The target is an HTH arsR-type domain-containing protein from Actinomycetota.

Target sequence: MTCCRPAVRELSAEQAEAHAAVLKALADPMRLRLLSHLAAQDCAAVCSCDLVDRLGISQPTVSHHIKRLVDAGLVTREKRGRWAHYTVVPEAFAPLREVLSFG

Starting nanobody, numbered sequentially along the chain: DVQLVESGGGLVQAGGSLRLSCAASGFTVSKNFMYWGRQAPGKGREWVSGIQPPGGITYYASSVKGRFTISRDNAKNTLYLQMNNLKPEDTALYYCATNAPDENKGGQGTLYWGQGTQVTVSS

This is the structural model for those sequences.
């Protein structure tokens, strides 16, 4: 018989809320596409104009989805000159990977 | 206005310890994502550690995990980085950062960095 071997200790209520917030931010097909595109740029900063063209959606729609990822701490927004640039925070995913590690 | 002021850097021998502080104003530390980053001479900036609101979930770069501890003091609105077993490769300018909403820019989250505090680890 093989027992489940979670990588982390049992979650507190607050920790569960924090992980759930990240999961909710990821639970959208468009946000997953945005995230994968940002990651595919070798984590280099990506201008919002490129996202509009790549994904075929309006600028307000890009802004809405990116805000969800920024609010969840998965993406950062920085101003470079006059343009907003977005970068993935790979280390922010480590706690979630640990919680979801069954095996 | 969002302000982040780092302190606690200095010169220390390898194997030593330092505790960095980041005094924050213009936002509540416990309600926002807080980060430490660093930039070594001739290298790009890298993330070191982060702490999530409100549950306090922490994460670390693999190079510092087990040696560094991020924490916060909500009463003092201050972020900390306890750095133990320091190595020469930890030499860098250390910055705290947040993506708290900038009220001067319509409340959109934008990453703000402090000015940084220098940490130098001699061998």
């Amino acid at each position: 018989m093989t027992c489940c071997r979670p990588a982390v200790r049992e979650l507190s209520a607050e920790q569960a809320e924090a992980h759930a917030a990240v999961l909710k931010a990821l639970a959208d097909p468009m946000r997953l596409r945005l995230l994968s595109h940002l990651a595919a740029q070798d984590c280099a900063a990506v201008c919002s104009c490129d996202l509009v063209d790549r994904l075929g959606i309006s600028q307000p729609t890009v802004s809405h989805h990116i805000k969800r990822l920024v609010d969840a701490g998965l993406v950062t927004r920085e101003k470079r000159g006059r343009w907003a640039h977005y970068t993935v925070v790979p280390e922010a995913f480590a706690p979630l990977r640990e919680v979801l590690s069954f095996g | 206005d969002v302000q982040l002021v780092e302190s606690g850097g200095g010169l220390v021998q390898a194997g030593g310890s330092l505790r960095l502080s980041c005094a924050a104003s213009g936002f509540t530390v416990s309600k926002n994502f807080m980060y430490w980053g660093r930039q070594a001479p001739g290298k790009g900036r890298e993330w070191v550690s982060g702490i999530q609101p409100p549950g306090g979930i922490t994460y670390y770069a693999s190079s510092v995990k087990g040696r560094f501890t991020i924490s916060r003091d909500n009463a003092k609105n201050t972020l900390y980085l306890q750095m133990n077993n320091l190595k020469p490769e930890d030499t860098a300018l250390y910055y705290c950062a947040t993506n708290a909403p900038d009220e001067n820019k319509g409340g959109q989250g934008t990453l703000y960095w402090g000015q940084g505090t220098q940490v130098t680890v001699s061998s």

Nothing here is measured experimentally: structures and binding effects alike are computational predictions.

The Asn99Asp mutant, changed in the binder's CDR3, is predicted to bind less avidly than the starting nanobody. The mutation turns a neutral amide into a negative charge, but neither sequence has a reliable modelled pose, so contacts cannot explain the result. The start remains the parent sequence, meaning the best design so far, from which the next mutant is made.

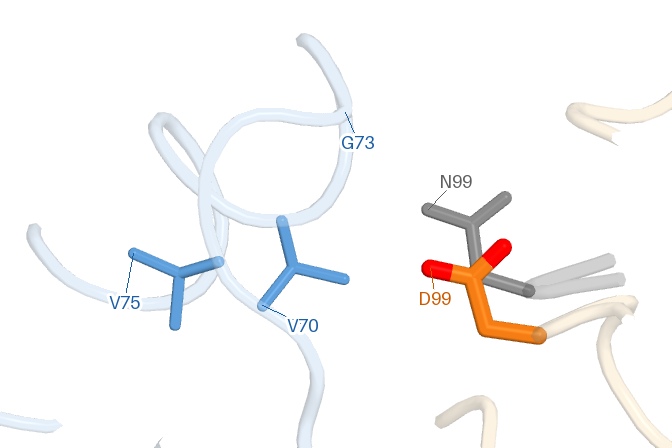
Asn99Asp, with the old side chain in gray, the new one in orange, and target Val70, Gly73 and Val75 in blue. Here and below, any dashes link polar atoms that lie close in one sampled model; the text counts only contacts that most of the models share.

With Asn99Ser, the binder is expected to hold the target more loosely. Serine is shorter and uncharged, but the binding mode stays unresolved and offers no explanation. The mutation is dropped.

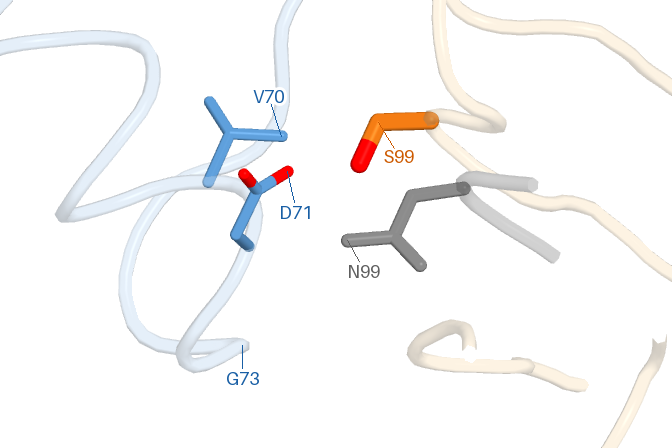
Asn99Ser with target Val70, Asp71 and Gly73.

Following Gly55Met in CDR2, predicted affinity is roughly maintained. Adding a flexible hydrophobic side chain does not settle the binder into a definite pose, and the parent sequence is unchanged.

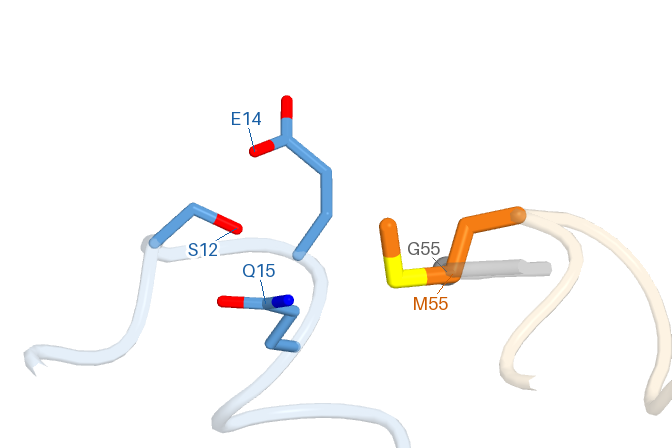
Gly55Met with target Ser12, Glu14 and Gln15.

In a word, the prediction for Pro54Arg in CDR2 is better. The binder now takes up a credible pose, in which its Arg54 forms a salt bridge with Glu17 on a target helix. Charge pairing may help, as may freeing the loop from proline's constraint. This mutant becomes the parent sequence.

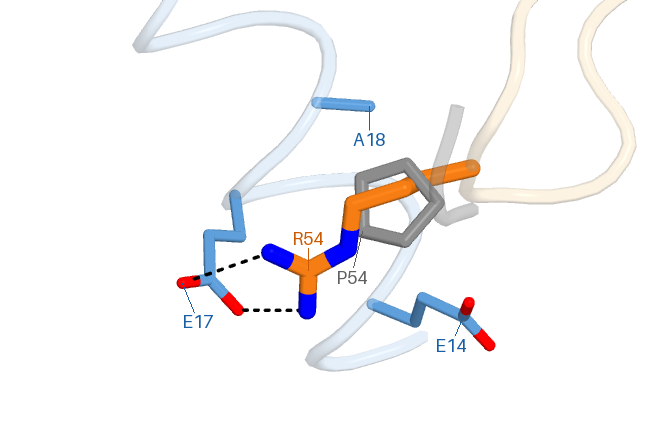
Pro54Arg with target Glu14, Glu17 and Ala18.

The CDR1 mutant Phe33Asn is predicted to bind more avidly than the parent sequence. Phenylalanine lies against target Ala72 and Gly73, whereas asparagine keeps the Gly73 contact and hydrogen-bonds to the backbone of target Asp71. A small amide plausibly suits the exposed backbone at this helix end. Binder Tyr35 also gains a hydrogen bond to the target's Gly73 backbone and contact with its Val89, and binder Ile57 reaches target Gln15. These gains apparently outweigh the loss of polar links from binder Asp102, Thr110 and Trp113 to target Lys79, Arg77 and Glu78, respectively. Phe33Asn is carried forward.

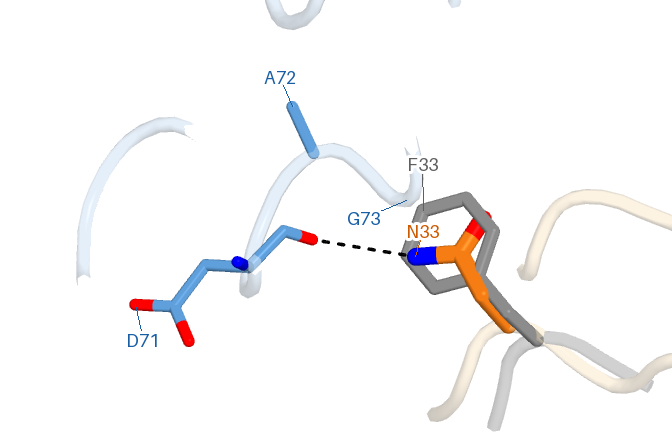
Phe33Asn with target Asp71, Ala72 and Gly73.

With Gly55Asn in CDR2 and Gln108Trp in CDR3, modelled binding is looser. Tryptophan gives up glutamine's hydrogen bond to target Ser63 and spreads over target Ile66, Lys67, Val70, Arg77 and Tyr86. Asparagine touches target Glu14 and Ala18 but lacks glycine's backbone hydrogen bond to Glu14, and binder Tyr35 loses its bond to target Gly73. The added packing may not repay the lost hydrogen bonds, though neither mutation can be blamed alone. Both are dropped.

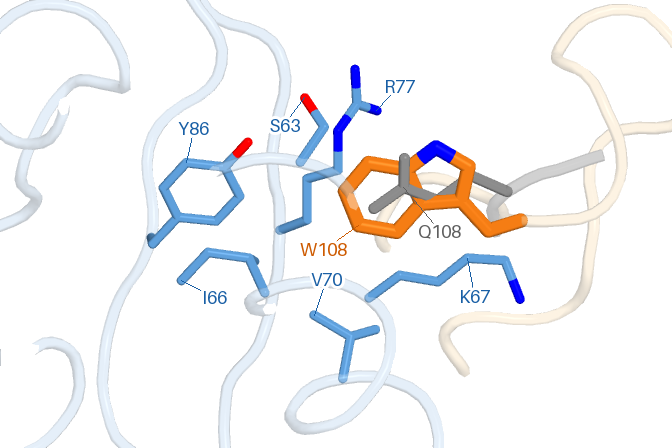
Gln108Trp with target Ser63, Ile66, Lys67, Val70, Arg77 and Tyr86.

After the CDR2 pair Gln52Leu and Gly56Lys, predicted affinity falls sharply. Binder position 52 only grazes the target before and after, and position 56 has no lasting contact, so the cause seems indirect. Binder Asn33 and Tyr35 both leave target Gly73, and Tyr35 also leaves target Val89. New contacts, including a hydrogen bond from Asn33 to the target's Val70 backbone, do not appear to compensate. The parent sequence stays.

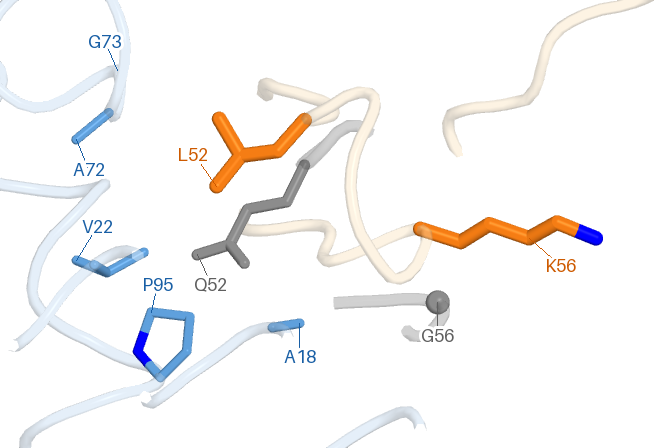
Gln52Leu and Gly56Lys with target Ala18, Val22, Ala72, Gly73 and Pro95.

The computed verdict on Tyr35Gln in CDR1 is far worse. Tyrosine rests against target Val89 while hydrogen-bonding to the backbone of target Gly73, and with glutamine the binder can no longer be placed reliably. Glutamine can form hydrogen bonds too, but probably lacks the reach and flat surface needed here. Tyrosine is retained.

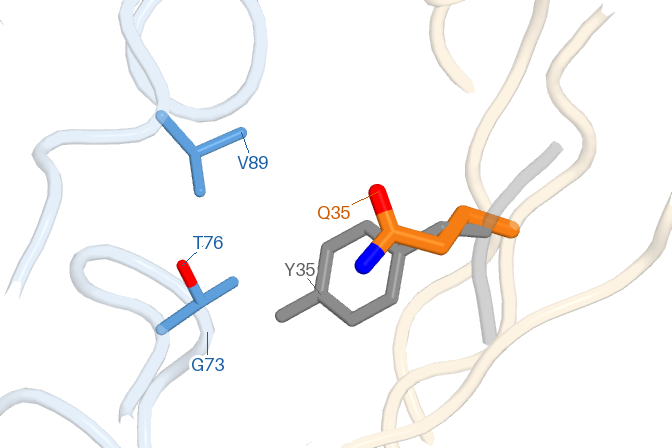
Tyr35Gln with target Gly73, Thr76 and Val89.

The mutant combining Asn33Asp and Gly55Tyr is predicted to bind about as well as the parent sequence. Aspartate stays against target Gly73 but, having no amide donor, loses the bond to the target's Asp71 backbone. Tyrosine trades glycine's backbone bond to target Glu14 for packing against target Glu14 and Ala18 and a hydrogen bond to target Glu17. Gains and losses may cancel, and neither mutation is kept.

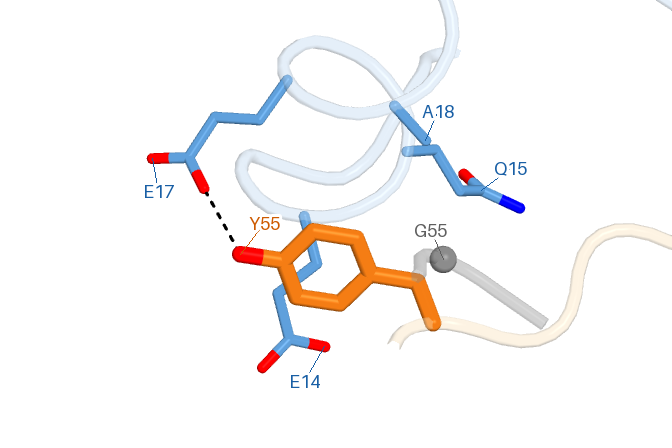
Gly55Tyr with target Glu14, Gln15, Glu17 and Ala18.

With Asn33Tyr and Asn99Ser, the binder is expected to bind far more loosely. In the parent sequence, Asn33 bonds to the target's Asp71 backbone and Asn99 sits against target Val70 and Thr76, while the mutant has no dependable pose. A bulky ring at binder position 33 is a reasonable suspect, given the earlier gain on removing phenylalanine, but the pair does not isolate it. Both are discarded.

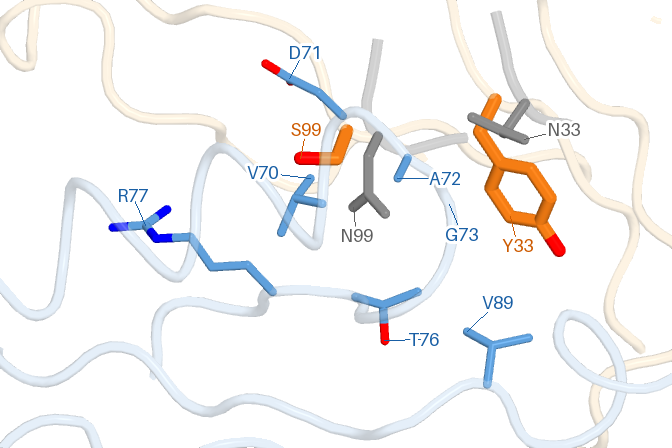
Asn99Ser and Asn33Tyr with target Val70, Asp71, Gly73 and Thr76 among the residues drawn.

Following Gly55Asn and Tyr59Arg in CDR2, predicted affinity drops steeply, and the pose becomes uncertain. In the parent sequence, Tyr59 lies across target Glu91, Ala92 and Pro95, and the binder's Gly55 backbone bonds to target Glu14. Arginine may replace that ring poorly despite the nearby glutamate, although Gly55Asn could share the responsibility. Neither is kept.

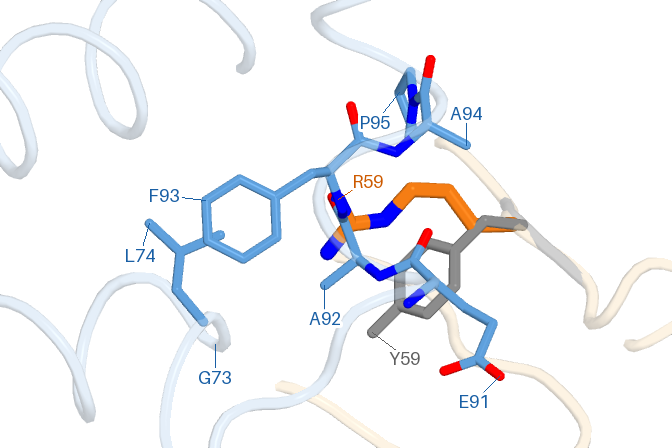
Tyr59Arg, laid onto the earlier design's pose, with target residues including Glu91, Ala92 and Pro95.

In a word, the prediction for Gln52Met in CDR2 with Gly109Pro in CDR3 is neutral. Both original residues only brush the target, whereas methionine meets target Val22 and proline meets target Lys67 and Val70. Losses elsewhere may offset this: binder Ile57 leaves target Gln15, binder Asn99 leaves target Thr76, and binder Gln108 no longer bonds to target Ser63. The parent sequence stands.

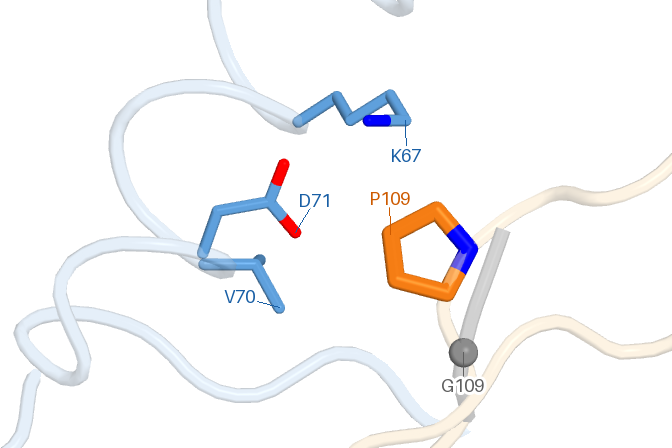
Gly109Pro with target Lys67, Val70 and Asp71.

The single mutant Gly109Pro is predicted to bind about as avidly as the parent sequence. Proline again sits against target Lys67 and Val70, and here its backbone hydrogen-bonds to target Arg77. The bond from binder Gln108 to target Ser63 is again lost, suggesting an even trade. The mutant is not adopted.

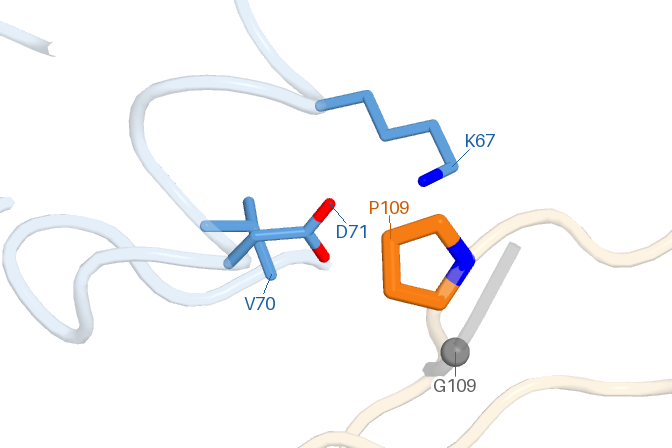
Gly109Pro with target Lys67, Val70 and Asp71.

With Ile57Asn in CDR2, computed binding is looser. Isoleucine spans target Gln15, His19 and Pro95, while asparagine engages only His19, albeit with a hydrogen bond. The backbone bond from binder Gly55 to target Glu14 also disappears. This spot between target helices seems to prefer hydrophobic bulk, and isoleucine stays.

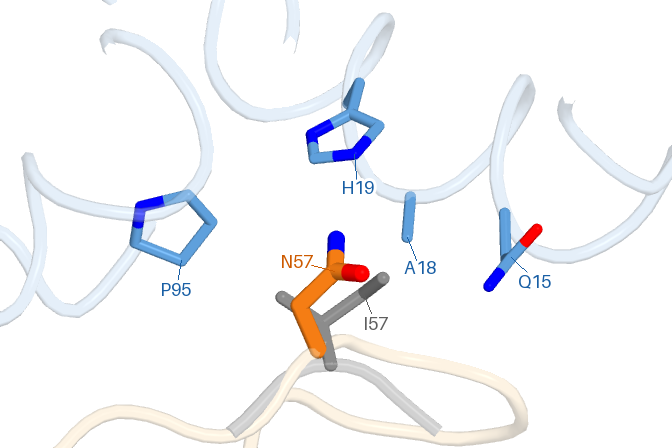
Ile57Asn with target Gln15, Ala18, His19 and Pro95.

After Gln52Ile in CDR2 and Thr110Asp in CDR3, predicted affinity decreases. Aspartate forms a salt bridge with target Arg77 in place of threonine's hydrogen bond to that residue's backbone, and isoleucine hardly reaches the target. Binder Asn33 and Tyr35 come away from target Gly73, and Tyr35 from target Val89. That disturbance of CDR1 may cost more than the salt bridge returns. The pair is dropped.

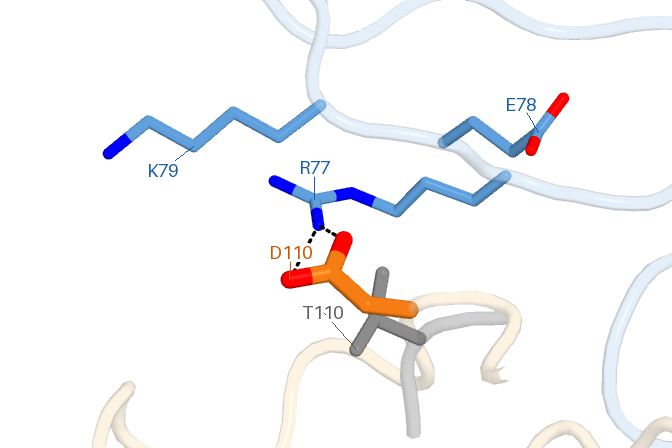
Thr110Asp with target Arg77, Glu78 and Lys79.

The mutant carrying Gln52Leu and Gly109Lys is expected to bind about as well as the parent sequence. Both positions make only glancing contact before and after. Binder Arg54 regains a salt bridge to target Glu17, which is not steady in the parent sequence, while binder Lys105 approaches the like-charged target Arg77. Leucine's tolerance here suggests that the earlier fall came from Gly56Lys or from that combination. Neither mutation is kept.

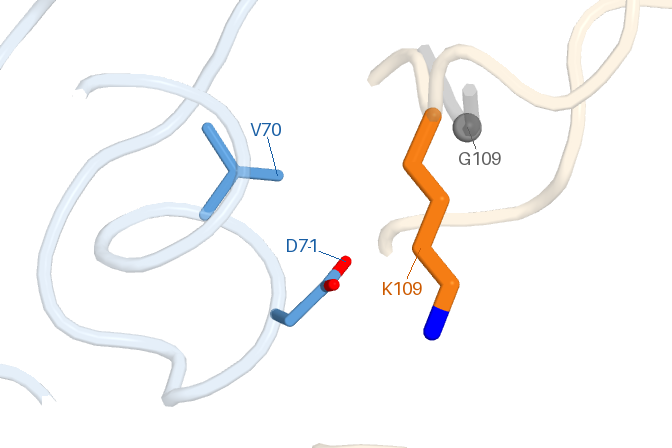
Gly109Lys with target Val70 and Asp71.

With Arg54Leu and Asn99Ser, the binder is predicted to bind more tightly. Arginine only skims target Glu14 and Ala18 in the parent sequence, whereas leucine settles against target Glu17 and Ala18. Serine has less contact than asparagine with target Val70 and Thr76. Binder Thr110 and Trp113 recover hydrogen bonds to target Arg77 and Glu78, while binder Tyr35 and Gly55 lose theirs. Better helix packing and extra room for CDR3 may both contribute. Since Asn99Ser alone is unfavorable in the starting nanobody, either its effect depends on context or leucine outweighs it. Both mutations enter the parent sequence.

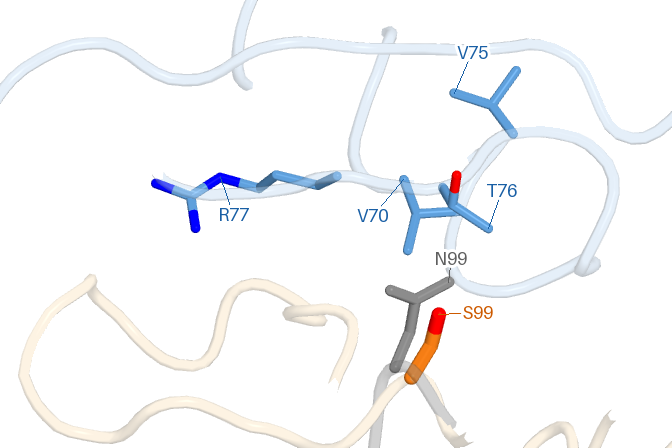
Asn99Ser with target Val70, Val75, Thr76 and Arg77.

Following Lys105Asp and Gly109Pro in CDR3, predicted affinity increases. The binder's lysine sits close to the similarly positive target Lys79, whereas aspartate forms salt bridges with target Arg77 and Lys79. Proline adds packing against target Lys67 and Val70 and a backbone bond to Arg77, again at the expense of the bond from binder Gln108 to target Ser63. Proline alone is neutral in an earlier parent sequence, so charge reversal is the likelier driver, though it is not tested separately. Both are carried forward.

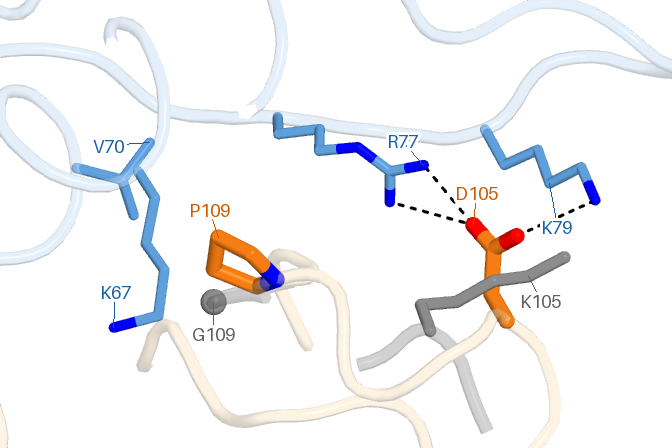
Lys105Asp and Gly109Pro with target Lys67, Val70, Arg77 and Lys79.

The computed verdict on Asn33Glu with Leu54Trp is worse. Glutamate still touches target Gly73 but cannot donate asparagine's hydrogen bond to the target's Asp71 backbone. Tryptophan makes no lasting contact where leucine meets target Glu17 and Ala18. Binder Tyr35 regains its bond to Gly73, and binder Arg45 pairs with target Glu78 while nearing the like-charged target Arg80, but these shifts apparently fail to cover the losses. The parent sequence is retained.

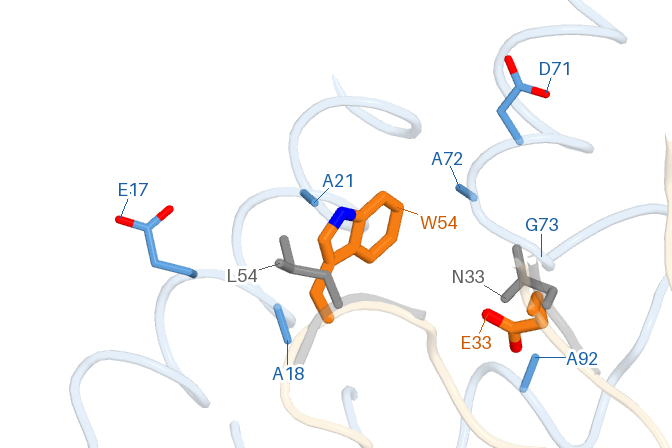
Asn33Glu and Leu54Trp with target residues including Glu17, Ala18, Asp71 and Gly73.

The best design overall carries Phe33Asn, Pro54Leu, Asn99Ser, Lys105Asp and Gly109Pro. It is predicted to bind far better than the start, with a confidently modelled interface.

Final sequence: DVQLVESGGGLVQAGGSLRLSCAASGFTVSKNNMYWGRQAPGKGREWVSGIQPLGGITYYASSVKGRFTISRDNAKNTLYLQMNNLKPEDTALYYCATSAPDENDGGQPTLYWGQGTQVTVSS

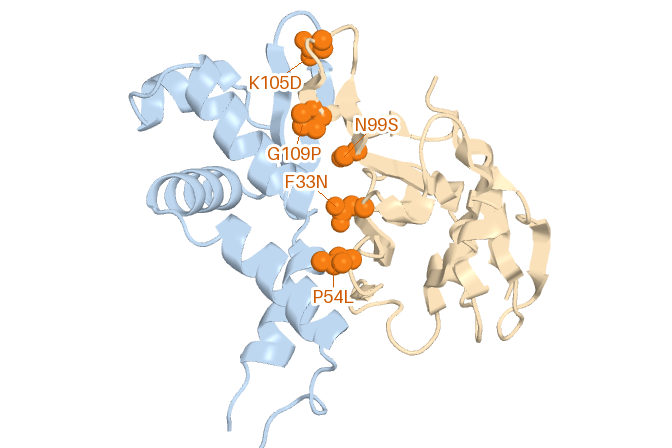
The whole final complex, with the target in pale blue, the binder in pale orange, and side chains that differ from the start as orange spheres.

In CDR1, the predictions favor a small hydrogen-bond donor at position 33, facing the target backbone around Asp71 and Gly73, and tyrosine at 35 against target Val89. In CDR2 they favor hydrophobic packing on the target's helices: Leu54 on target Glu17 and Ala18, Ile57 among target Gln15, Ala18, His19 and Pro95, and Tyr59 across target Glu91, Ala92 and Pro95.

In CDR3, the predictions favor an acidic residue at 105 beside target Arg77 and Lys79, together with proline at 109 against target Lys67 and Val70. Binder Gln108, Thr110 and Leu111 also engage target Arg77, the last through a backbone-to-backbone hydrogen bond. The binder's framework completes the modelled interface, with Trp47 on target Thr76 and Val89, Lys65 paired with target Glu98, and Trp113 bonded to target Glu78.

The clearest changes to avoid, by these predictions, are polar amides in place of binder Tyr35 or Ile57. On the weaker evidence of paired mutations, the binder should also avoid tyrosine or glutamate at 33, tryptophan at 54 or 108, asparagine at 55, lysine at 56 and arginine at 59. Extra packing or a new salt bridge is not expected to help if it comes with Asn33 and Tyr35 pulling away from the target.